Interviewer: A loop tyrosine, with two binder helices gathered around it, marks this site on a bacterial MmcQ/YjbR family DNA-binding protein.

The target's sequence is: MTASRKGLTFEDIRRIALSFPGVEEGTSYGTPAFRVSRKFITRLHDEGEAMVMRMPFEEREMLMAREPETYFITDHYRDYPTVLVRISAVAEPVFRTLFERNWRAAAAKKHLKEFDGV

The starting 94-residue minibinder is: SILELMKWLAEKIPELMHKIVLESSKISYEEGVKIIENLIKEIEKVNPELAERAKKDLAKARKETKDIKKVAQKLAPVMDYIVPWLEKEIEKLQ

The predicted pose of the binder on its target:
């Protein structure tokens, strides 16, 4: 299977994020951020190169080992379950899956029902 | 009460951290650090372990830069961990 290896632009990120029910764009720490029901999902990192995504430590370590050009952290994230996802390296289906997972953790029941078609 | 303090923190942590970044040209370094330190003191009342993590992260950030905007940004990892923790604790107590 050929991986979708073309990275994204932030406009791609915005389009994908805003396609989910209830998602709104705002700012966090001076950069664009996306929320649902006022709950944080992700934001553009301060340097503009990556999206800040919650991720369990074990999964983060695996992904950083396997795809270090895509997944990384800075020192300040070491002890928190968070990974930086390099926009220019991530495939759209991968980012969409990561975004959906974090959106589901934050979304209200009405948004979940809308997304799942119930 | 502890519940009221947790609710206040869940609202004020994002609000004040965001304000430091957005208004960094209007807030002195010392004023911004004081805001963060006061938040950490309130966090300590509900979770001493998380407050200690935030204190260490603040100390590290202050060694790395004297730009209050960047200090606040370097605190994002710990504060973004604390807020969801507060939200879950509030749900348990209600």
């Amino acid at each position: 299977m050929t991986a979708s290896r073309k990275g994204l632009t932030f406009e791609d990120i915005r389009r994908i994020a805003l396609s989910f029910p209830g998602v709104e764009e705002g700012t966090s720490y001076g950069t664009p951020a996306f929320r649902v029901s006022r709950k944080f999902i992700t934001r553009l990192h301060d340097e503009g190169e990556a999206m800040v995504m919650r991720m369990p430590f074990e999964e983060r370590e695996m992904l950083m080992a396997r795809e270090p050009e895509t997944y990384f952290i800075t020192d300040h994230y070491r002890d928190y379950p968070t990974v930086l996802v390099r926009i220019s390296a991530v495939a759209e289906p991968v980012f969409r899956t990561l975004f959906e997972r974090n959106w589901r953790a934050a979304a209200a029941k009405k948004h979940l029902k809308e997304f799942d078609g119930v | 009460s502890i519940l009221e303090l947790m609710k206040w923190l869940a609202e004020k942590i994002p609000e004040l951290m965001h304000k430091i970044v957005l208004e960094s040209s209007k807030i002195s370094y010392e004023e911004g650090v004081k805001i963060i330190e006061n938040l950490i003191k309130e966090i300590e009342k509900v979770n001493p372990e998380l407050a200690e993590r935030a204190k260490k992260d603040l100390a590290k950030a202050r060694k790395e830069t004297k730009d209050i905007k960047k200090v606040a940004q370097k605190l994002a990892p710990v504060m973004d961990y604390i807020v969801p923790w507060l939200e879950k604790e509030i749900e348990k107590l209600q």

How do they meet?

Designer: Nothing here has been made or assayed, so structures and outcomes alike are predictions. That tyrosine, target Y29, lies against binder M17 and V21 in helix 1 and A76 in helix 4. Binder helices 3 and 4 also cover target H76, Y77 and Y80.

Interviewer: Would the first round's binder mutations, M17F and D57I, disrupt binding?

Designer: Yes, predicted binding is severely disrupted. M17 rests on target Y29, and D57 in helix 3 hydrogen-bonds to target Y80. The variant cannot be placed reliably, so neither the added bulk nor the lost polarity can be singled out.

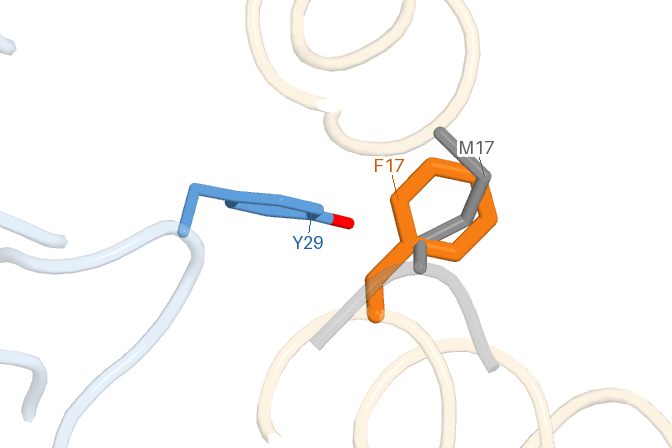
M17F beside target Y29, with the old side chain gray, the new one orange and target residues blue. Only one of the repeated predictions is pictured each time, with dashes for its possible hydrogen bonds; the description keeps to bonds found in a majority of the models.

Interviewer: Is K60G with M79L an improvement?

Designer: No, a large predicted regression. Glycine in helix 3 gives up K60's salt bridge to target D75 and packing on target H76, which also loses its hydrogen bond to binder E64. Binder position 79 only grazes target Y29 either way. Losing lysine is a plausible cause, though not isolated.

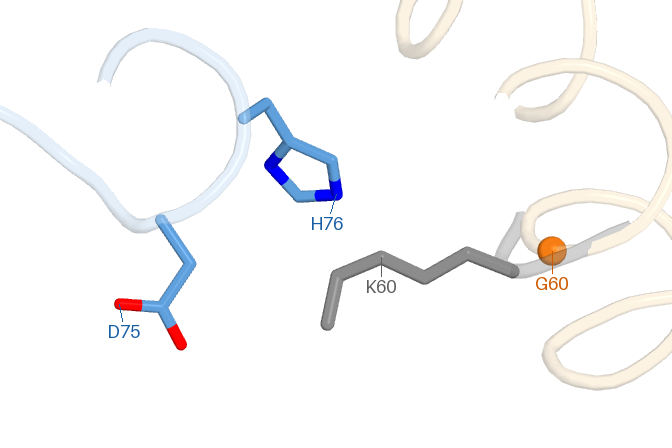
K60G with target D75 and H76.

Interviewer: What consequence do P77F and D80F have?

Designer: Modelled binding becomes much weaker. In helix 4, P77 nestles against target H76, Y77 and Y80, while D80 skims target Y29, F40, R43 and R54. No dependable arrangement emerges afterwards, perhaps because the rings crowd the interface.

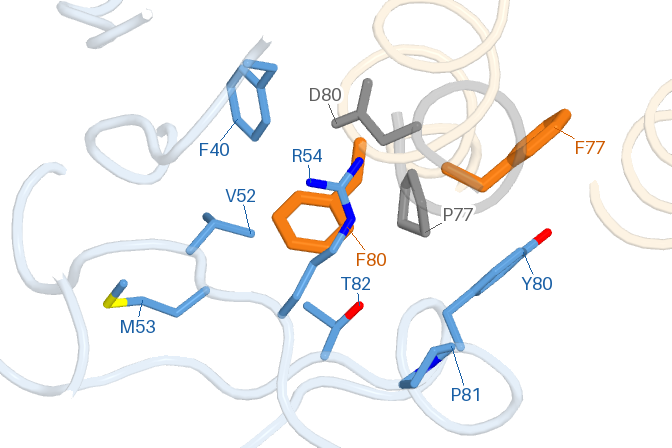
P77F and D80F with target residues including F40, R54 and Y80.

Interviewer: How would you characterise the impact of K60S and D80Y on the bound state?

Designer: It is predicted to be greatly destabilised, with no trustworthy placement. Serine cannot reproduce the salt bridge to target D75, and tyrosine replaces a small acid near target arginines. Either could be responsible.

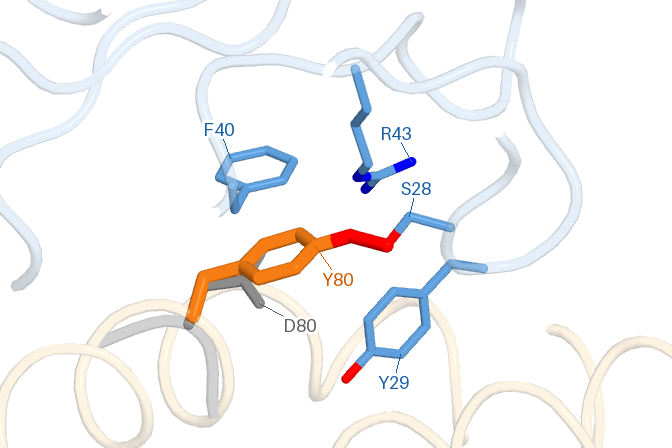
D80Y with target S28, Y29, F40 and R43.

Interviewer: How do V21F and D57L change affinity?

Designer: They probably lower it sharply, by the predictions. Phenylalanine enlarges a side chain already against target Y29, and leucine cannot make D57's hydrogen bond to target Y80. The new complex is too uncertain to interpret.

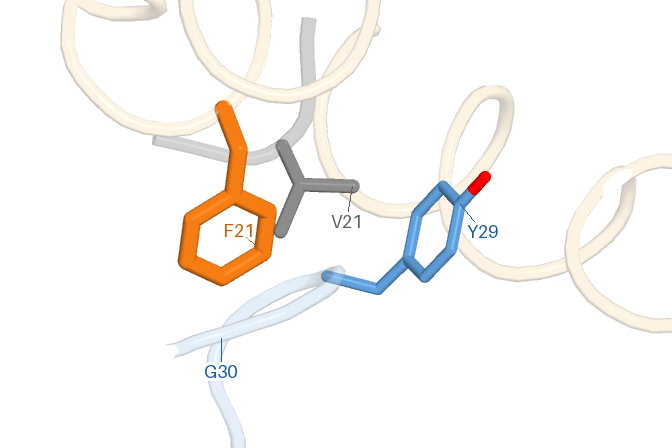
V21F with target Y29 and G30.

Interviewer: Would A76D disrupt binding?

Designer: Yes, computed binding suffers badly. Alanine's packing on target Y29 gives way to a salt bridge with target R43, close to negatively charged target D46. Lost packing and repulsion may outweigh the bridge here. The starting design remains the running best.

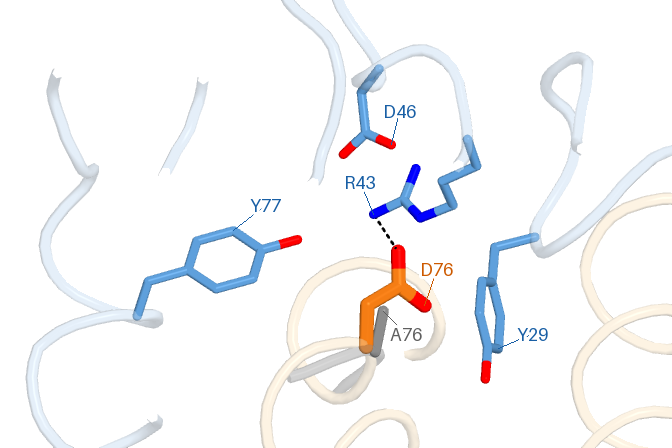
A76D with target Y29, R43, D46 and Y77.

Interviewer: Does V78W with M79H represent an improvement?

Designer: No, predicted binding is about the same, so neither is kept. In helix 4, H79 gains a hydrogen bond to target S28 and packing on target Y29 and F40, but W78 loses most of valine's contact with target Y80. Gains and losses may cancel.

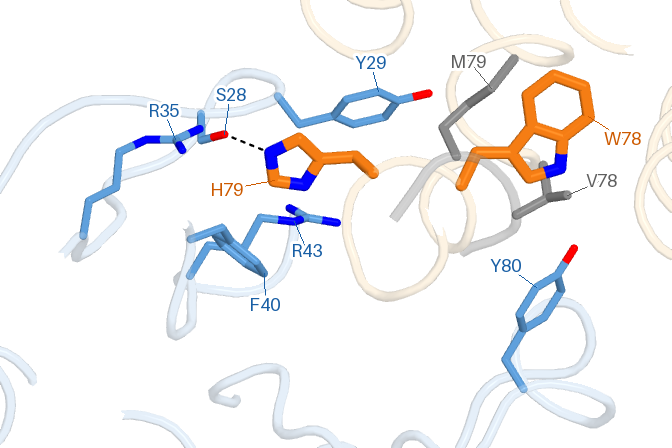
V78W and M79H with target residues including S28, Y29, F40 and Y80.

Interviewer: What do W8Y and L22K do to binding?

Designer: It becomes stronger in the prediction, making this the running best. Neither helix 1 position holds a steady target contact before or after. Elsewhere, binder D80 settles against target F40, and binder H18 leaves target T27. The contacts do not clearly explain the gain.

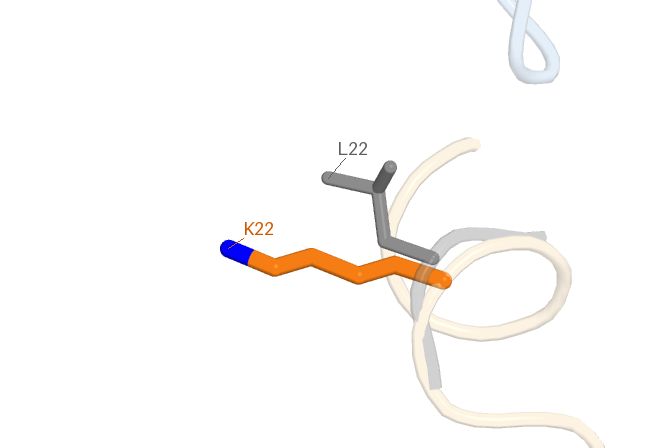
L22K, with no target residue near enough to draw.

Interviewer: How does H18E affect the bound state?

Designer: The modelled complex is stabilised, and the mutation is carried forward. This helix 1 histidine leans on target S28 and Y29. Glutamate hydrogen-bonds to target T27 and the backbone of Y29 and G30, while binder K22 also reaches T27. A carboxylate likely suits this loop because it accepts hydrogen bonds from backbone amides.

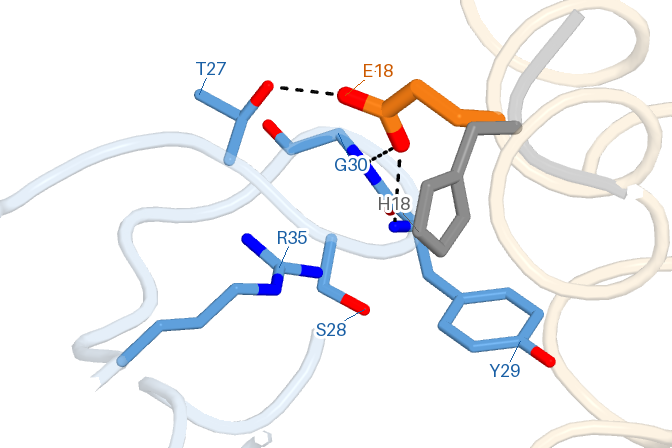
H18E with target T27, S28, Y29, G30 and R35.

Interviewer: How do E18D and V78T change affinity?

Designer: Predicted affinity is probably unchanged, and the running best stands. Aspartate keeps glutamate's contacts along target T27 to G30, suggesting that the carboxylate matters more than its reach. Threonine, shaped like valine, still meets target Y80.

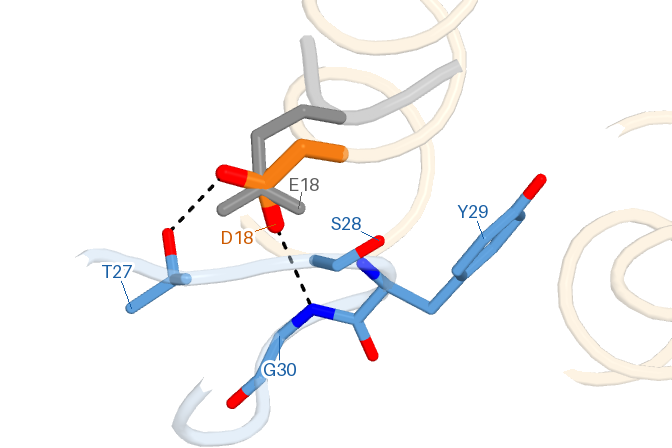
E18D with target T27, S28, Y29 and G30.

Interviewer: Would Q73H with E91W disrupt binding?

Designer: No, modelled binding looks undisturbed, though neither helix 4 mutation is adopted. Histidine preserves glutamine's hydrogen bond to the target Y29 backbone and its contact with target D46. Tryptophan forfeits E91's salt bridge to target K39, which may be dispensable or compensated.

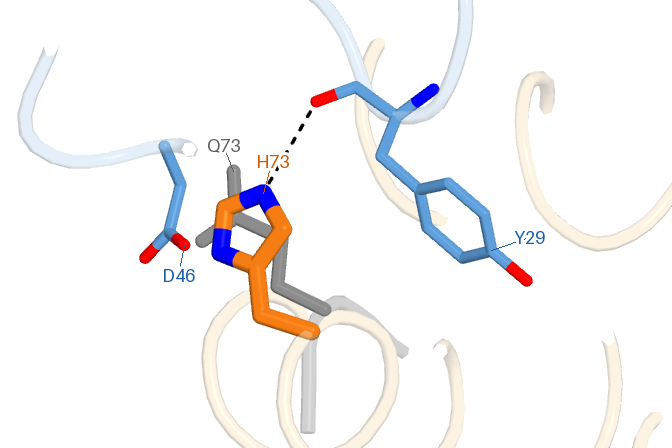
Q73H with target Y29 and D46.

Interviewer: Is the reversion K22L an improvement?

Designer: No, it is predicted to be neither better nor worse, so lysine stays. Its hydrogen bond to target T27 gives way to a glancing contact with target G30, so that bond seems to contribute little.

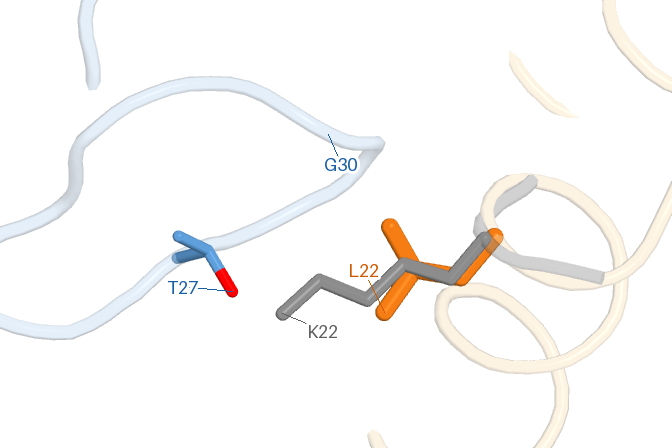
K22L with target T27 and G30.

Interviewer: What consequence does V78M have?

Designer: Computed binding becomes weaker. Both side chains lie against target Y80, but binder K60 loses its packing on target H76. Other variants lose that without an overall penalty, so the contacts leave the cause unclear.

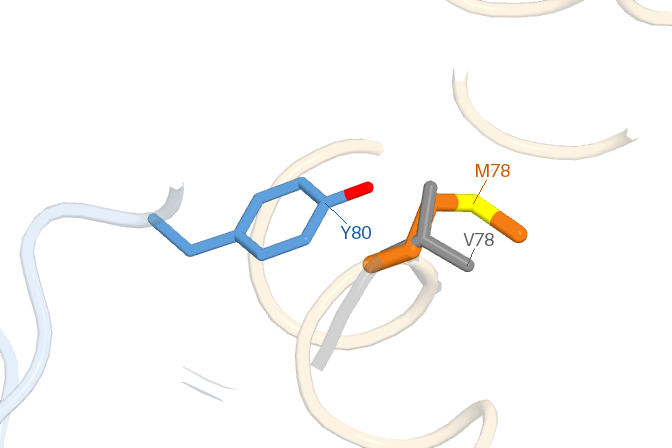
V78M with target Y80.

Interviewer: What is the impact of A76N and P77Q on the bound state?

Designer: It is heavily destabilised in the prediction, leaving no credible placement. Compact residues against target Y29, H76, Y77 and Y80 become larger, polar amides, which may fit poorly among those rings.

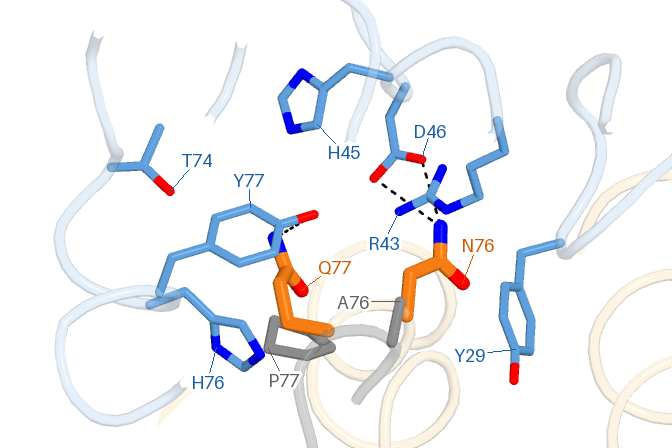
A76N and P77Q with target residues including Y29, H76 and Y77.

Interviewer: How do R53K and P77E change affinity?

Designer: They are expected to lower it greatly. In helix 3, lysine retains arginine's hydrogen bond to the target D79 backbone. Glutamate gains hydrogen bonds to target H45 and T74, but loses proline's contact with target Y80 and approaches acidic target D46. That makes P77E the likelier cause, though it is not isolated.

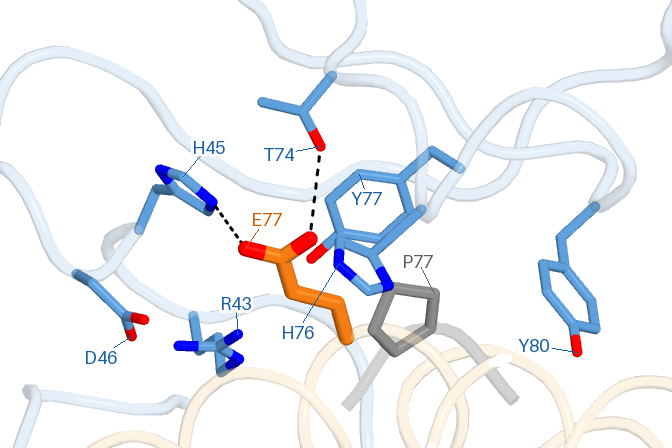
P77E with target residues including H45, D46, T74 and Y80.

Interviewer: Would A76D with V78I disrupt the running best's binding?

Designer: No, predicted binding looks undisturbed, but neither is kept. This time aspartate retains alanine's packing on target Y29 while pairing with target R43 and hydrogen-bonding to target Y77. Isoleucine maintains contact with target Y80. The contrast with the earlier A76D round could reflect V78I or the mutations adopted since.

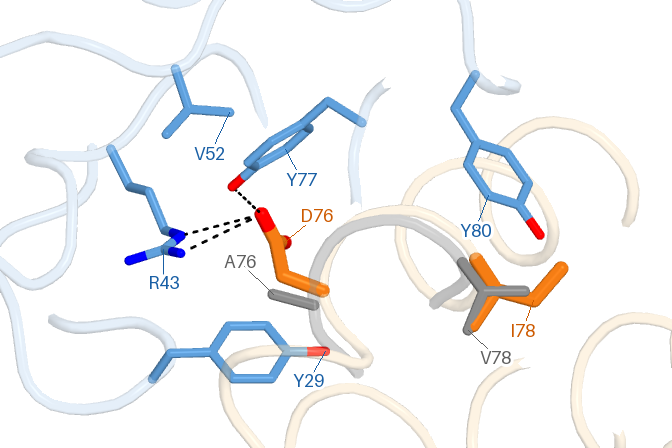
A76D and V78I with target Y29, R43, V52, Y77 and Y80.

Interviewer: Does E64D with Q73M improve binding?

Designer: No, it is a predicted regression. The shorter acid in helix 3 no longer hydrogen-bonds to target H76. Methionine still touches target D46 but loses glutamine's bond to the target Y29 backbone. Either loss could matter.

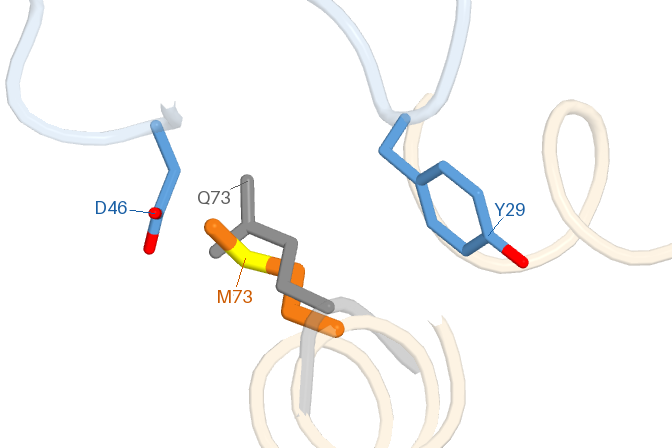
Q73M with target Y29 and D46.

Interviewer: What follows from V78P and P84E?

Designer: Predicted binding becomes stronger, and both helix 4 mutations are kept. Where P84 only brushes target R54, glutamate lies against it and forms a salt bridge. P78 preserves contact with target Y80, which gains packing from binder R53 and loses it from binder D57. Binder D80 also loses a bridge to target R43. The new charge pair is a plausible explanation, but neither mutation is isolated.

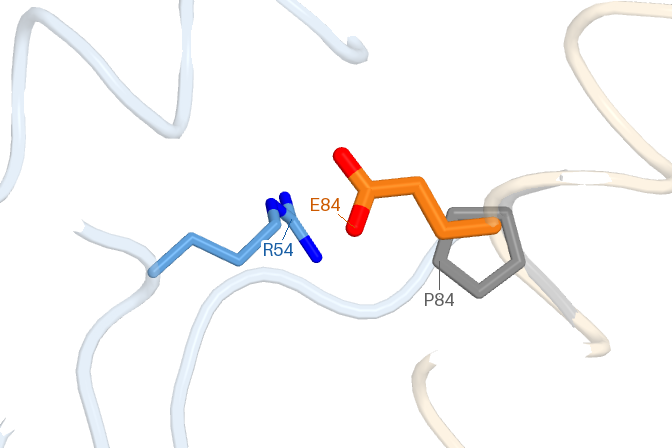
P84E with target R54.

Interviewer: Which design is best overall?

Designer: That one, carrying W8Y, H18E, L22K, V78P and P84E. It is predicted to bind far better than the start, with a confidently modelled interface.

Its sequence is: SILELMKYLAEKIPELMEKIVKESSKISYEEGVKIIENLIKEIEKVNPELAERAKKDLAKARKETKDIKKVAQKLAPPMDYIVEWLEKEIEKLQ

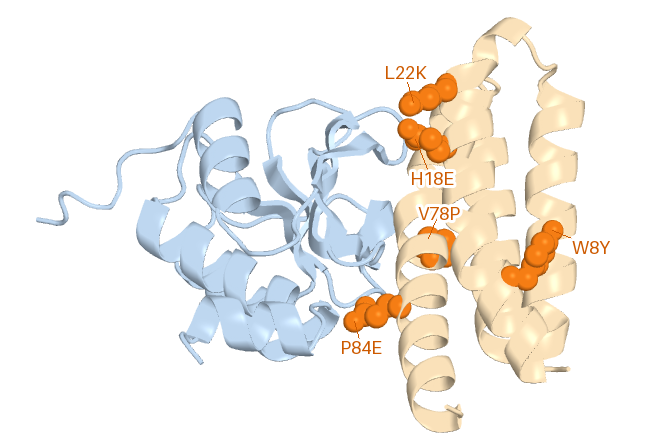
The final complex, with the target pale blue, the binder pale orange and side chains that differ from the start as orange spheres.

Interviewer: What does this target want from a binder?

Designer: The predictions favor nonpolar packing against its rings: binder M17, V21 and A76 around target Y29, and binder P77 against target H76, Y77 and Y80. They also favor an acid at binder position 18 for the target's T27 to G30 stretch, the only gain traced to a single mutation.

Around that core, the favored design pairs binder K60 with target D75 and binder E84 with target R54. Binder D57, E64 and Q73 supply hydrogen bonds to target Y80, H76 and the Y29 backbone, respectively.

The predictions disfavor aromatics at binder positions 17, 21 and 80, greasy replacements for D57, and losing K60 or P77, although all that evidence comes from paired mutations. Binder position 78 accepts several side chains but fares worse with methionine. At binder position 76, alanine is the safer choice, since aspartate is tolerated only in the setting where it keeps contact with target Y29.